Client: My target is a RelE/StbE family addiction module toxin from Eubacteriales: MRFKVRINPVAIADMQEIKAYITEDNPEAAEKMGTAIYSKIEKLADFPEMGVSLGAKINIKTDYHFLVCGVYLIFYKIEGEFVSVYRILNGVRDYLSILFSDELSKDLKSNYLQPSQMWRLSRSPGMSAEPMAERSPAT

My starting binder is this nanobody: QVQLQESGGGLVQAGGSLRLSCKASGIILSLADVTWYRQAPGKERELVALILDSGSTGTVDSVKGRFTISRDNVQNTVYLEMNNLKPEDTAVYYCNAFLLDTSADYWGQGTQVTVSS

The predicted pose of the binder on its target:
Amino acid sequence: MRFKVRINPVAIADMQEIKAYITEDNPEAAEKMGTAIYSKIEKLADFPEMGVSLGAKINIKTDYHFLVCGVYLIFYKIEGEFVSVYRILNGVRDYLSILFSDELSKDLKSNYLQPSQMWRLSRSPGMSAEPMAERSPAT
Amino acid sequence: QVQLQESGGGLVQAGGSLRLSCKASGIILSLADVTWYRQAPGKERELVALILDSGSTGTVDSVKGRFTISRDNVQNTVYLEMNNLKPEDTAVYYCNAFLLDTSADYWGQGTQVTVSS
């Protein structure tokens, strides 16, 4: 059975933040990381259970799974016929505090995006922004 | 120079077993996502199994419980253990390695698996 992958806008914001961070030093590396993250997310349609079960790993009751992409962890859940991506976080962060916070539960959106929309949003703004601020500071 | 070499294919009777190997040179497979695909005559290439650089694995429903993907980091080789083979598994099997740091795909030449009834 092939699952329907959907992306919470919170995870879109995570991807944009990651891309902006990497772009400061190496725009080409930011593109490659974005491509790599997208590639792993797309595999979830065919292999939804391939990620590490967070509950099994830390011996707590949770439905989170994650994939590893470089230093980043892609957190998702299997929800009926959907695979829902919730966060993309650097693995050195206190991601347990983030994932189980009341703040996250309030920030999650009900209007999911498809992987193709995530790809366009994560690539386009950083790549097309160069001519935006051509104005002098006195304007 | 990057090369992937599949081996271990052949002719086997239904119910039999084969182990395919994908040996790499020029890259380290523990740093790649490695996928087995297969293509039967007149059909599109389809996914079979995947092992991520992290060691996480997946198999498609049609082969779940019969096929196991694994990696030997010392031999720089990914395996596909195929048990209880069926005539429907007859295909050319390809390995693909996707390297995160270069965003490059590499393909092997394929190995033929033929399952007779």

Where do they meet?

Consultant: On a largely helical surface. Numbering sequentially along each chain, binder D33 and D53 form salt bridges with target K40. Binder L47, L50, L52 and V60 cover a hydrophobic patch around target F47 and M50, while L100 in CDR3 lies against target A36 and K40. All structures and binding outcomes here are computed, not measured.

Client: Does S to T at binder position 54 reduce its hold on the target?

Consultant: No, the predicted hold becomes firmer. Both side chains rest against target V68 from CDR2, and threonine's extra methyl may suit that nonpolar neighbor. Elsewhere, binder F98 takes over from L100 against target A36, and binder S103 gains packing and a hydrogen bond to the backbone of target K32. This mutant becomes the baseline.

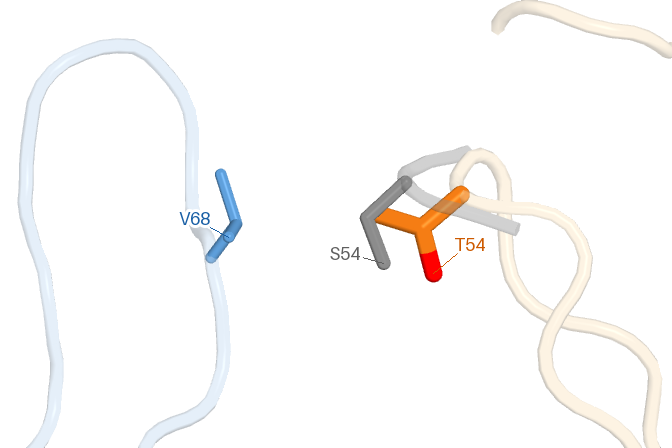
S to T at position 54 beside target V68, with the old side chain gray, the new orange and target residues blue. In every panel, a dashed line is a polar contact in that particular model; the discussion ignores those that don't recur across predictions.

Client: Evaluate G to Y at position 58: better binder, worse binder, or equivalent?

Consultant: A far worse binder, by prediction. This CDR2 glycine only grazes target F47 and M50, and the mutant has no reliable placement on the target. There may be no room for a side chain.

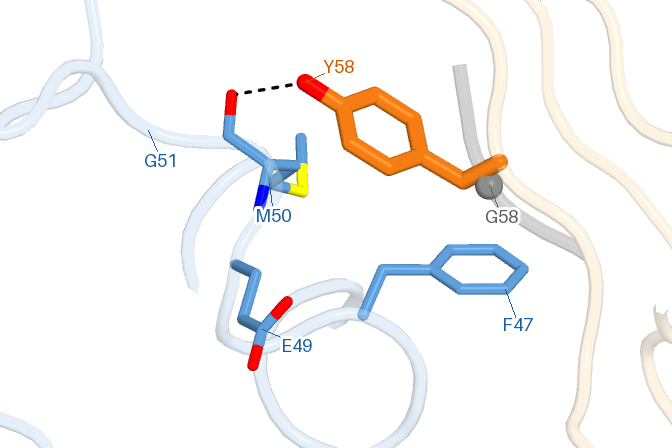
G to Y at position 58, near target F47, E49, M50 and G51.

Client: Would D to M at position 53 hurt the binder's grip?

Consultant: Yes, it is expected to weaken binding greatly. Neutral methionine cannot keep this CDR2 salt bridge to target K40, which may be why no convincing complex emerges.

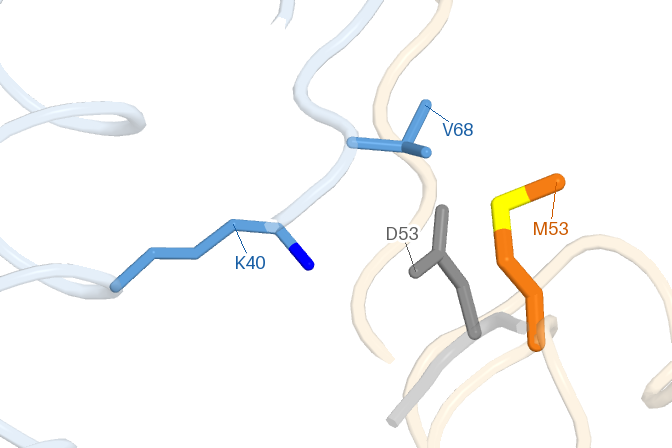
D to M at position 53, near target K40 and V68.

Client: Is G to S at position 58 likely to be harmful to binding?

Consultant: Yes, it is predicted to be very harmful. Even a small side chain beside target F47 and M50 leaves the docking uncertain. The fit may be too close, or the backbone may need glycine's flexibility.

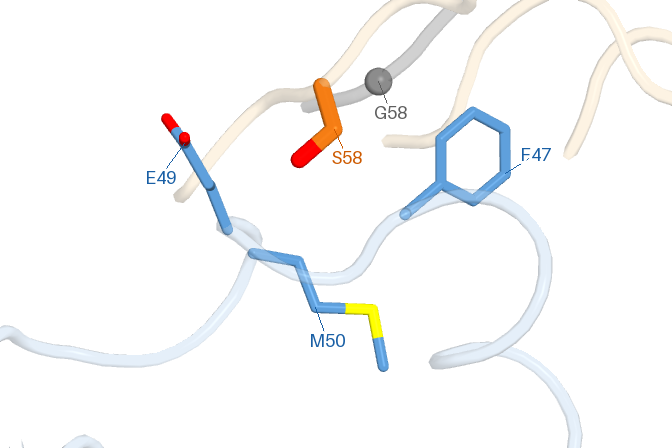
G to S at position 58, near target F47, E49 and M50.

Client: Does D to Q at position 33 loosen the hold?

Consultant: Yes, the modelled hold is sharply reduced. Glutamine can form hydrogen bonds but lacks the charge that pairs this CDR1 aspartate with target K40. That loss plausibly explains why the mutant finds no dependable orientation.

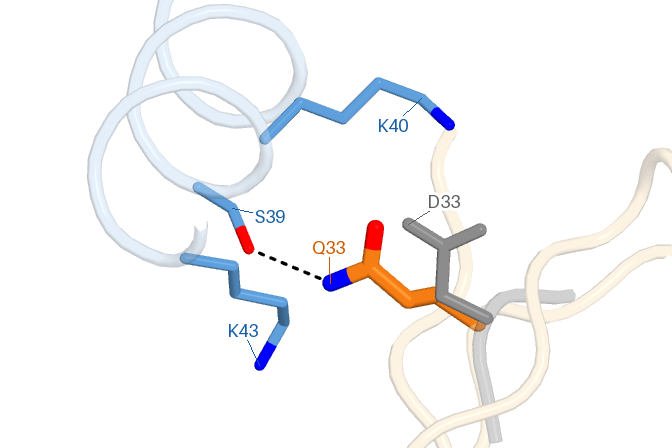
D to Q at position 33, near target S39, K40 and K43.

Client: Evaluate L to Q at position 50: better, worse, or equivalent?

Consultant: Much worse in predicted binding. This CDR2 leucine nestles against target K43, F47 and M50, whereas the mutant's placement is unresolved. Burying a polar amide on that greasy patch is probably costly.

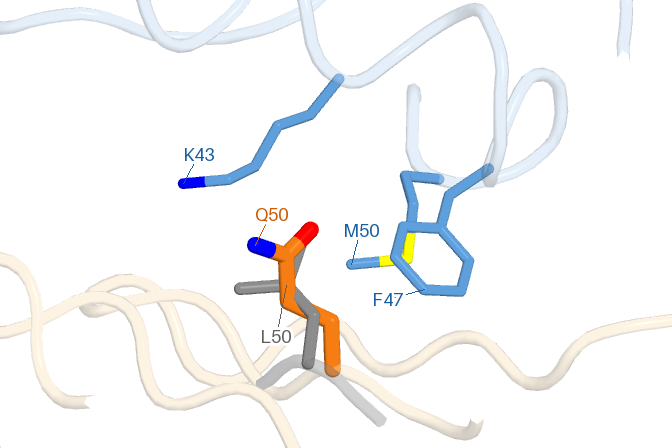
L to Q at position 50, near target K43, F47 and M50.

Client: Would S to R at position 103 hurt the grip?

Consultant: Yes, computed binding weakens severely. In CDR3, the serine touches target K32 and T35 and hydrogen bonds to the K32 backbone. Arginine yields no trustworthy complex, perhaps because it is bulky and positive beside a lysine.

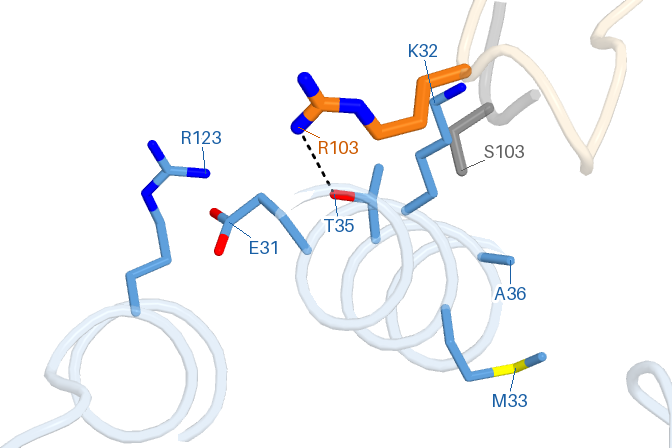
S to R at position 103, near target K32, T35 and A36.

Client: Is G to N at position 58, together with L to P at position 100, likely to be harmful?

Consultant: Yes, the predicted harm is large. The mutant loses both the glycine beside target F47 and M50 and the leucine against target K40, and cannot be placed reliably. Proline may distort CDR3, but the other results at position 58 suggest that losing glycine could be enough.

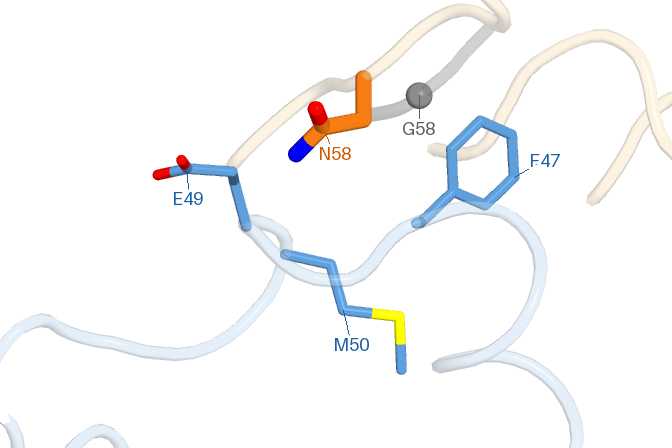
G to N at position 58, near target F47, E49 and M50.

Client: Does S to N at position 56 reduce the hold?

Consultant: No, the modelled hold is firmer. Either CDR2 residue hydrogen bonds to the backbone of target M50. Binder L100 replaces F98 against target A36, and binder S103 loses its packing against target K32. These shifts don't clearly explain the gain. The replacement joins the baseline.

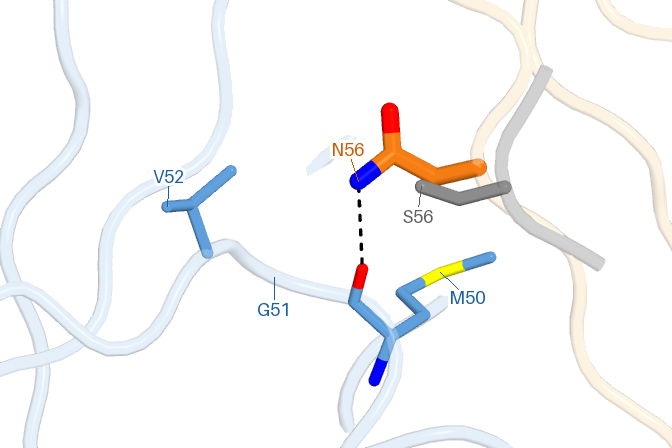
S to N at position 56, near target M50, G51 and V52.

Client: Evaluate D to K at position 33 with F to Y at position 98: better, worse, or equivalent?

Consultant: Far worse, as predicted binding goes. In the baseline, binder D33 pairs with target K40 and binder F98 leans on target S39; the mutant has no credible docking. Putting a positive charge opposite K40 is the likelier cause, though tyrosine's effect cannot be separated.

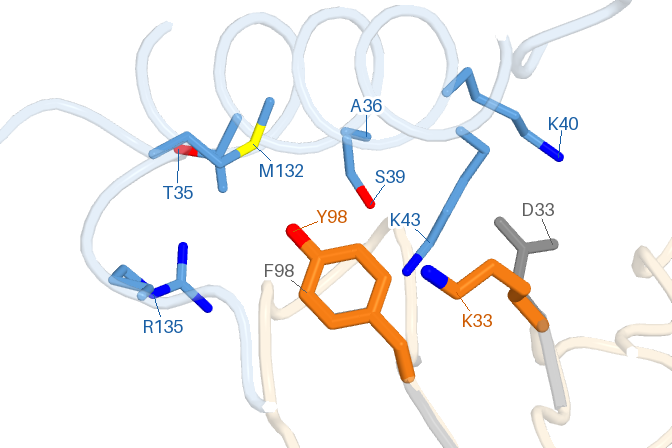
D to K at position 33 and F to Y at position 98, overlaid on the baseline pose near target A36, S39, K40 and K43.

Client: Would S to A at position 103 hurt the grip?

Consultant: No, it is predicted to improve it. Alanine gives up the hydrogen bond to the target K32 backbone but packs against K32 as well as T35, and binder F98 regains target A36. Given arginine's result, a small, snug side chain seems to matter more than that bond. This is the new baseline.

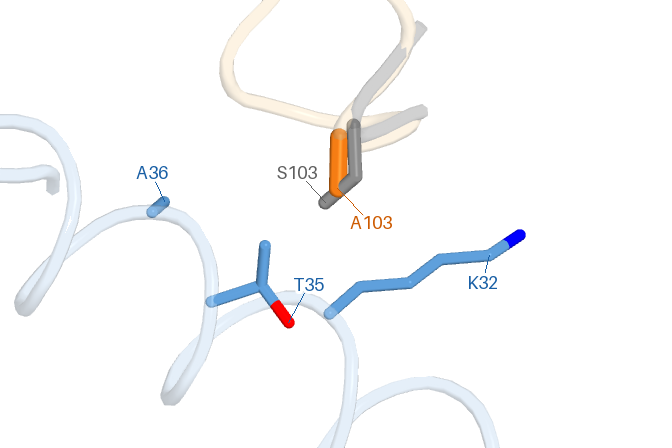
S to A at position 103, near target K32, T35 and A36.

Client: Is L to I at position 52 likely to be harmful?

Consultant: Yes, it is expected to be very harmful. Both residues touch target M50 from CDR2, so the contacts don't explain the drop. Isoleucine branches closer to the backbone, which might disturb the loop.

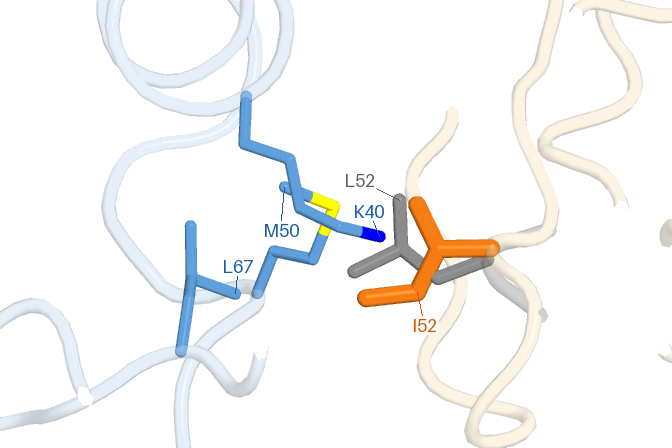
L to I at position 52, near target K40, M50 and L67.

Client: Does L to W at position 50 reduce the hold?

Consultant: Yes, the computed hold falls steeply. Leucine fits against target K43, F47 and M50, while tryptophan gives no settled arrangement. Taken with glutamine, this suggests the spot needs moderate size as well as hydrophobicity.

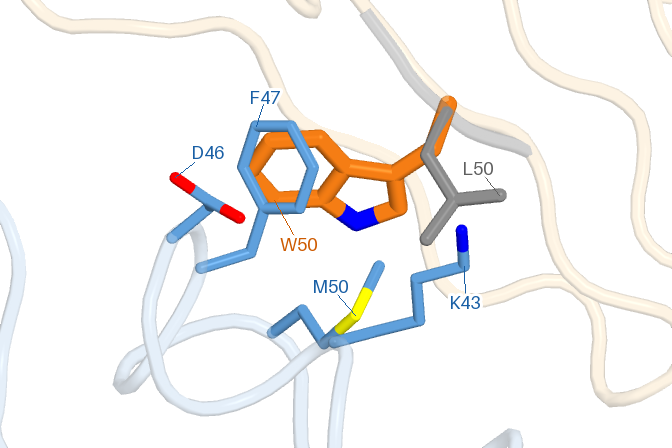
L to W at position 50, overlaid on the baseline pose near target K43, D46, F47 and M50.

Client: Evaluate T to V at position 57 with L to A at position 99: better, worse, or equivalent?

Consultant: A better binder, by prediction. Position 57 in CDR2 only brushes target M50 before and after, and position 99 in CDR3 makes no lasting contact either way. However, binder D33 gains packing against target K43, and binder N56 against target M50. The benefit may be indirect, through loop shape, and neither replacement can be credited alone. Both enter the baseline.

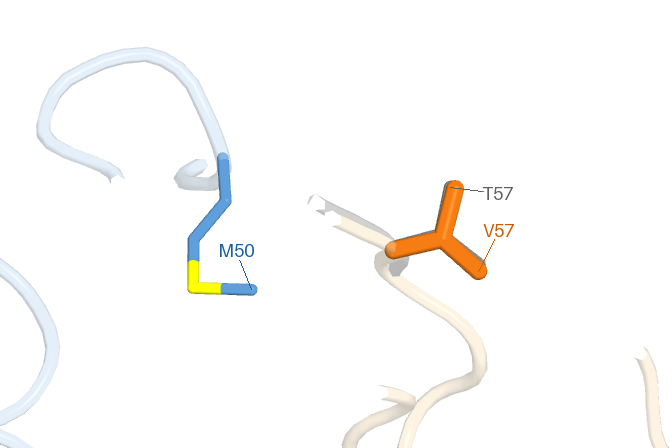
T to V at position 57, near target M50.

Client: Would D to Y at position 53 hurt the grip?

Consultant: Yes, predicted binding is far weaker. Like methionine, tyrosine cannot form the salt bridge with target K40 and leaves the complex uncertain, again suggesting a need for the negative charge.

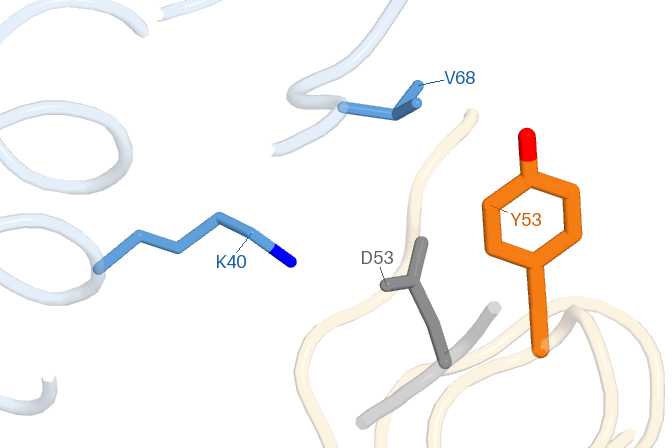
D to Y at position 53, near target K40 and V68.

Client: Which design is best overall?

Consultant: The one carrying T54, N56, V57, A99 and A103. It has a confidently modelled interface and is predicted to bind far better than the start: QVQLQESGGGLVQAGGSLRLSCKASGIILSLADVTWYRQAPGKERELVALILDTGNVGTVDSVKGRFTISRDNVQNTVYLEMNNLKPEDTAVYYCNAFALDTAADYWGQGTQVTVSS

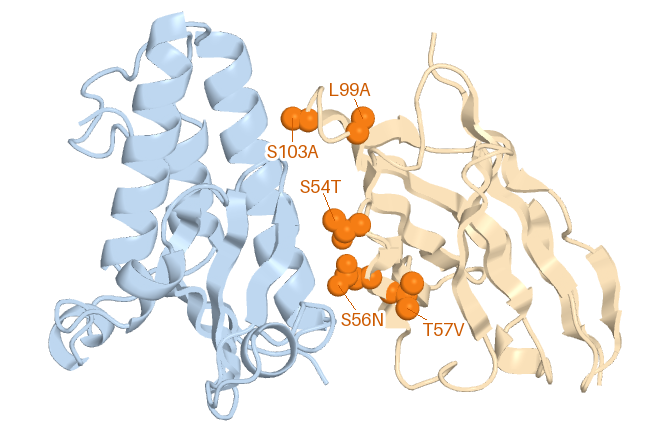
The final complex, with the target pale blue, the binder pale orange and the changed side chains as orange spheres.

Client: What does this target want from a binder?

Consultant: The predictions favor aspartates at binder positions 33 and 53 to pair with target K40, and leucines at 50 and 52 on the patch around target F47 and M50, with glycine at 58 alongside. Binder framework residues L47 and V60 also cover that patch, though no mutant tests them.

Around this core, they favor threonine at 54 against target V68, asparagine at 56 on the target M50 backbone, and alanine at 103 against target K32 and T35. Binder F98 and L100 add hydrophobic packing along the same helix, and V57 and A99 are favored as a pair.

They argue against removing either negative charge, giving position 58 a side chain, making 50 polar or oversized, using isoleucine at 52, or placing arginine at 103.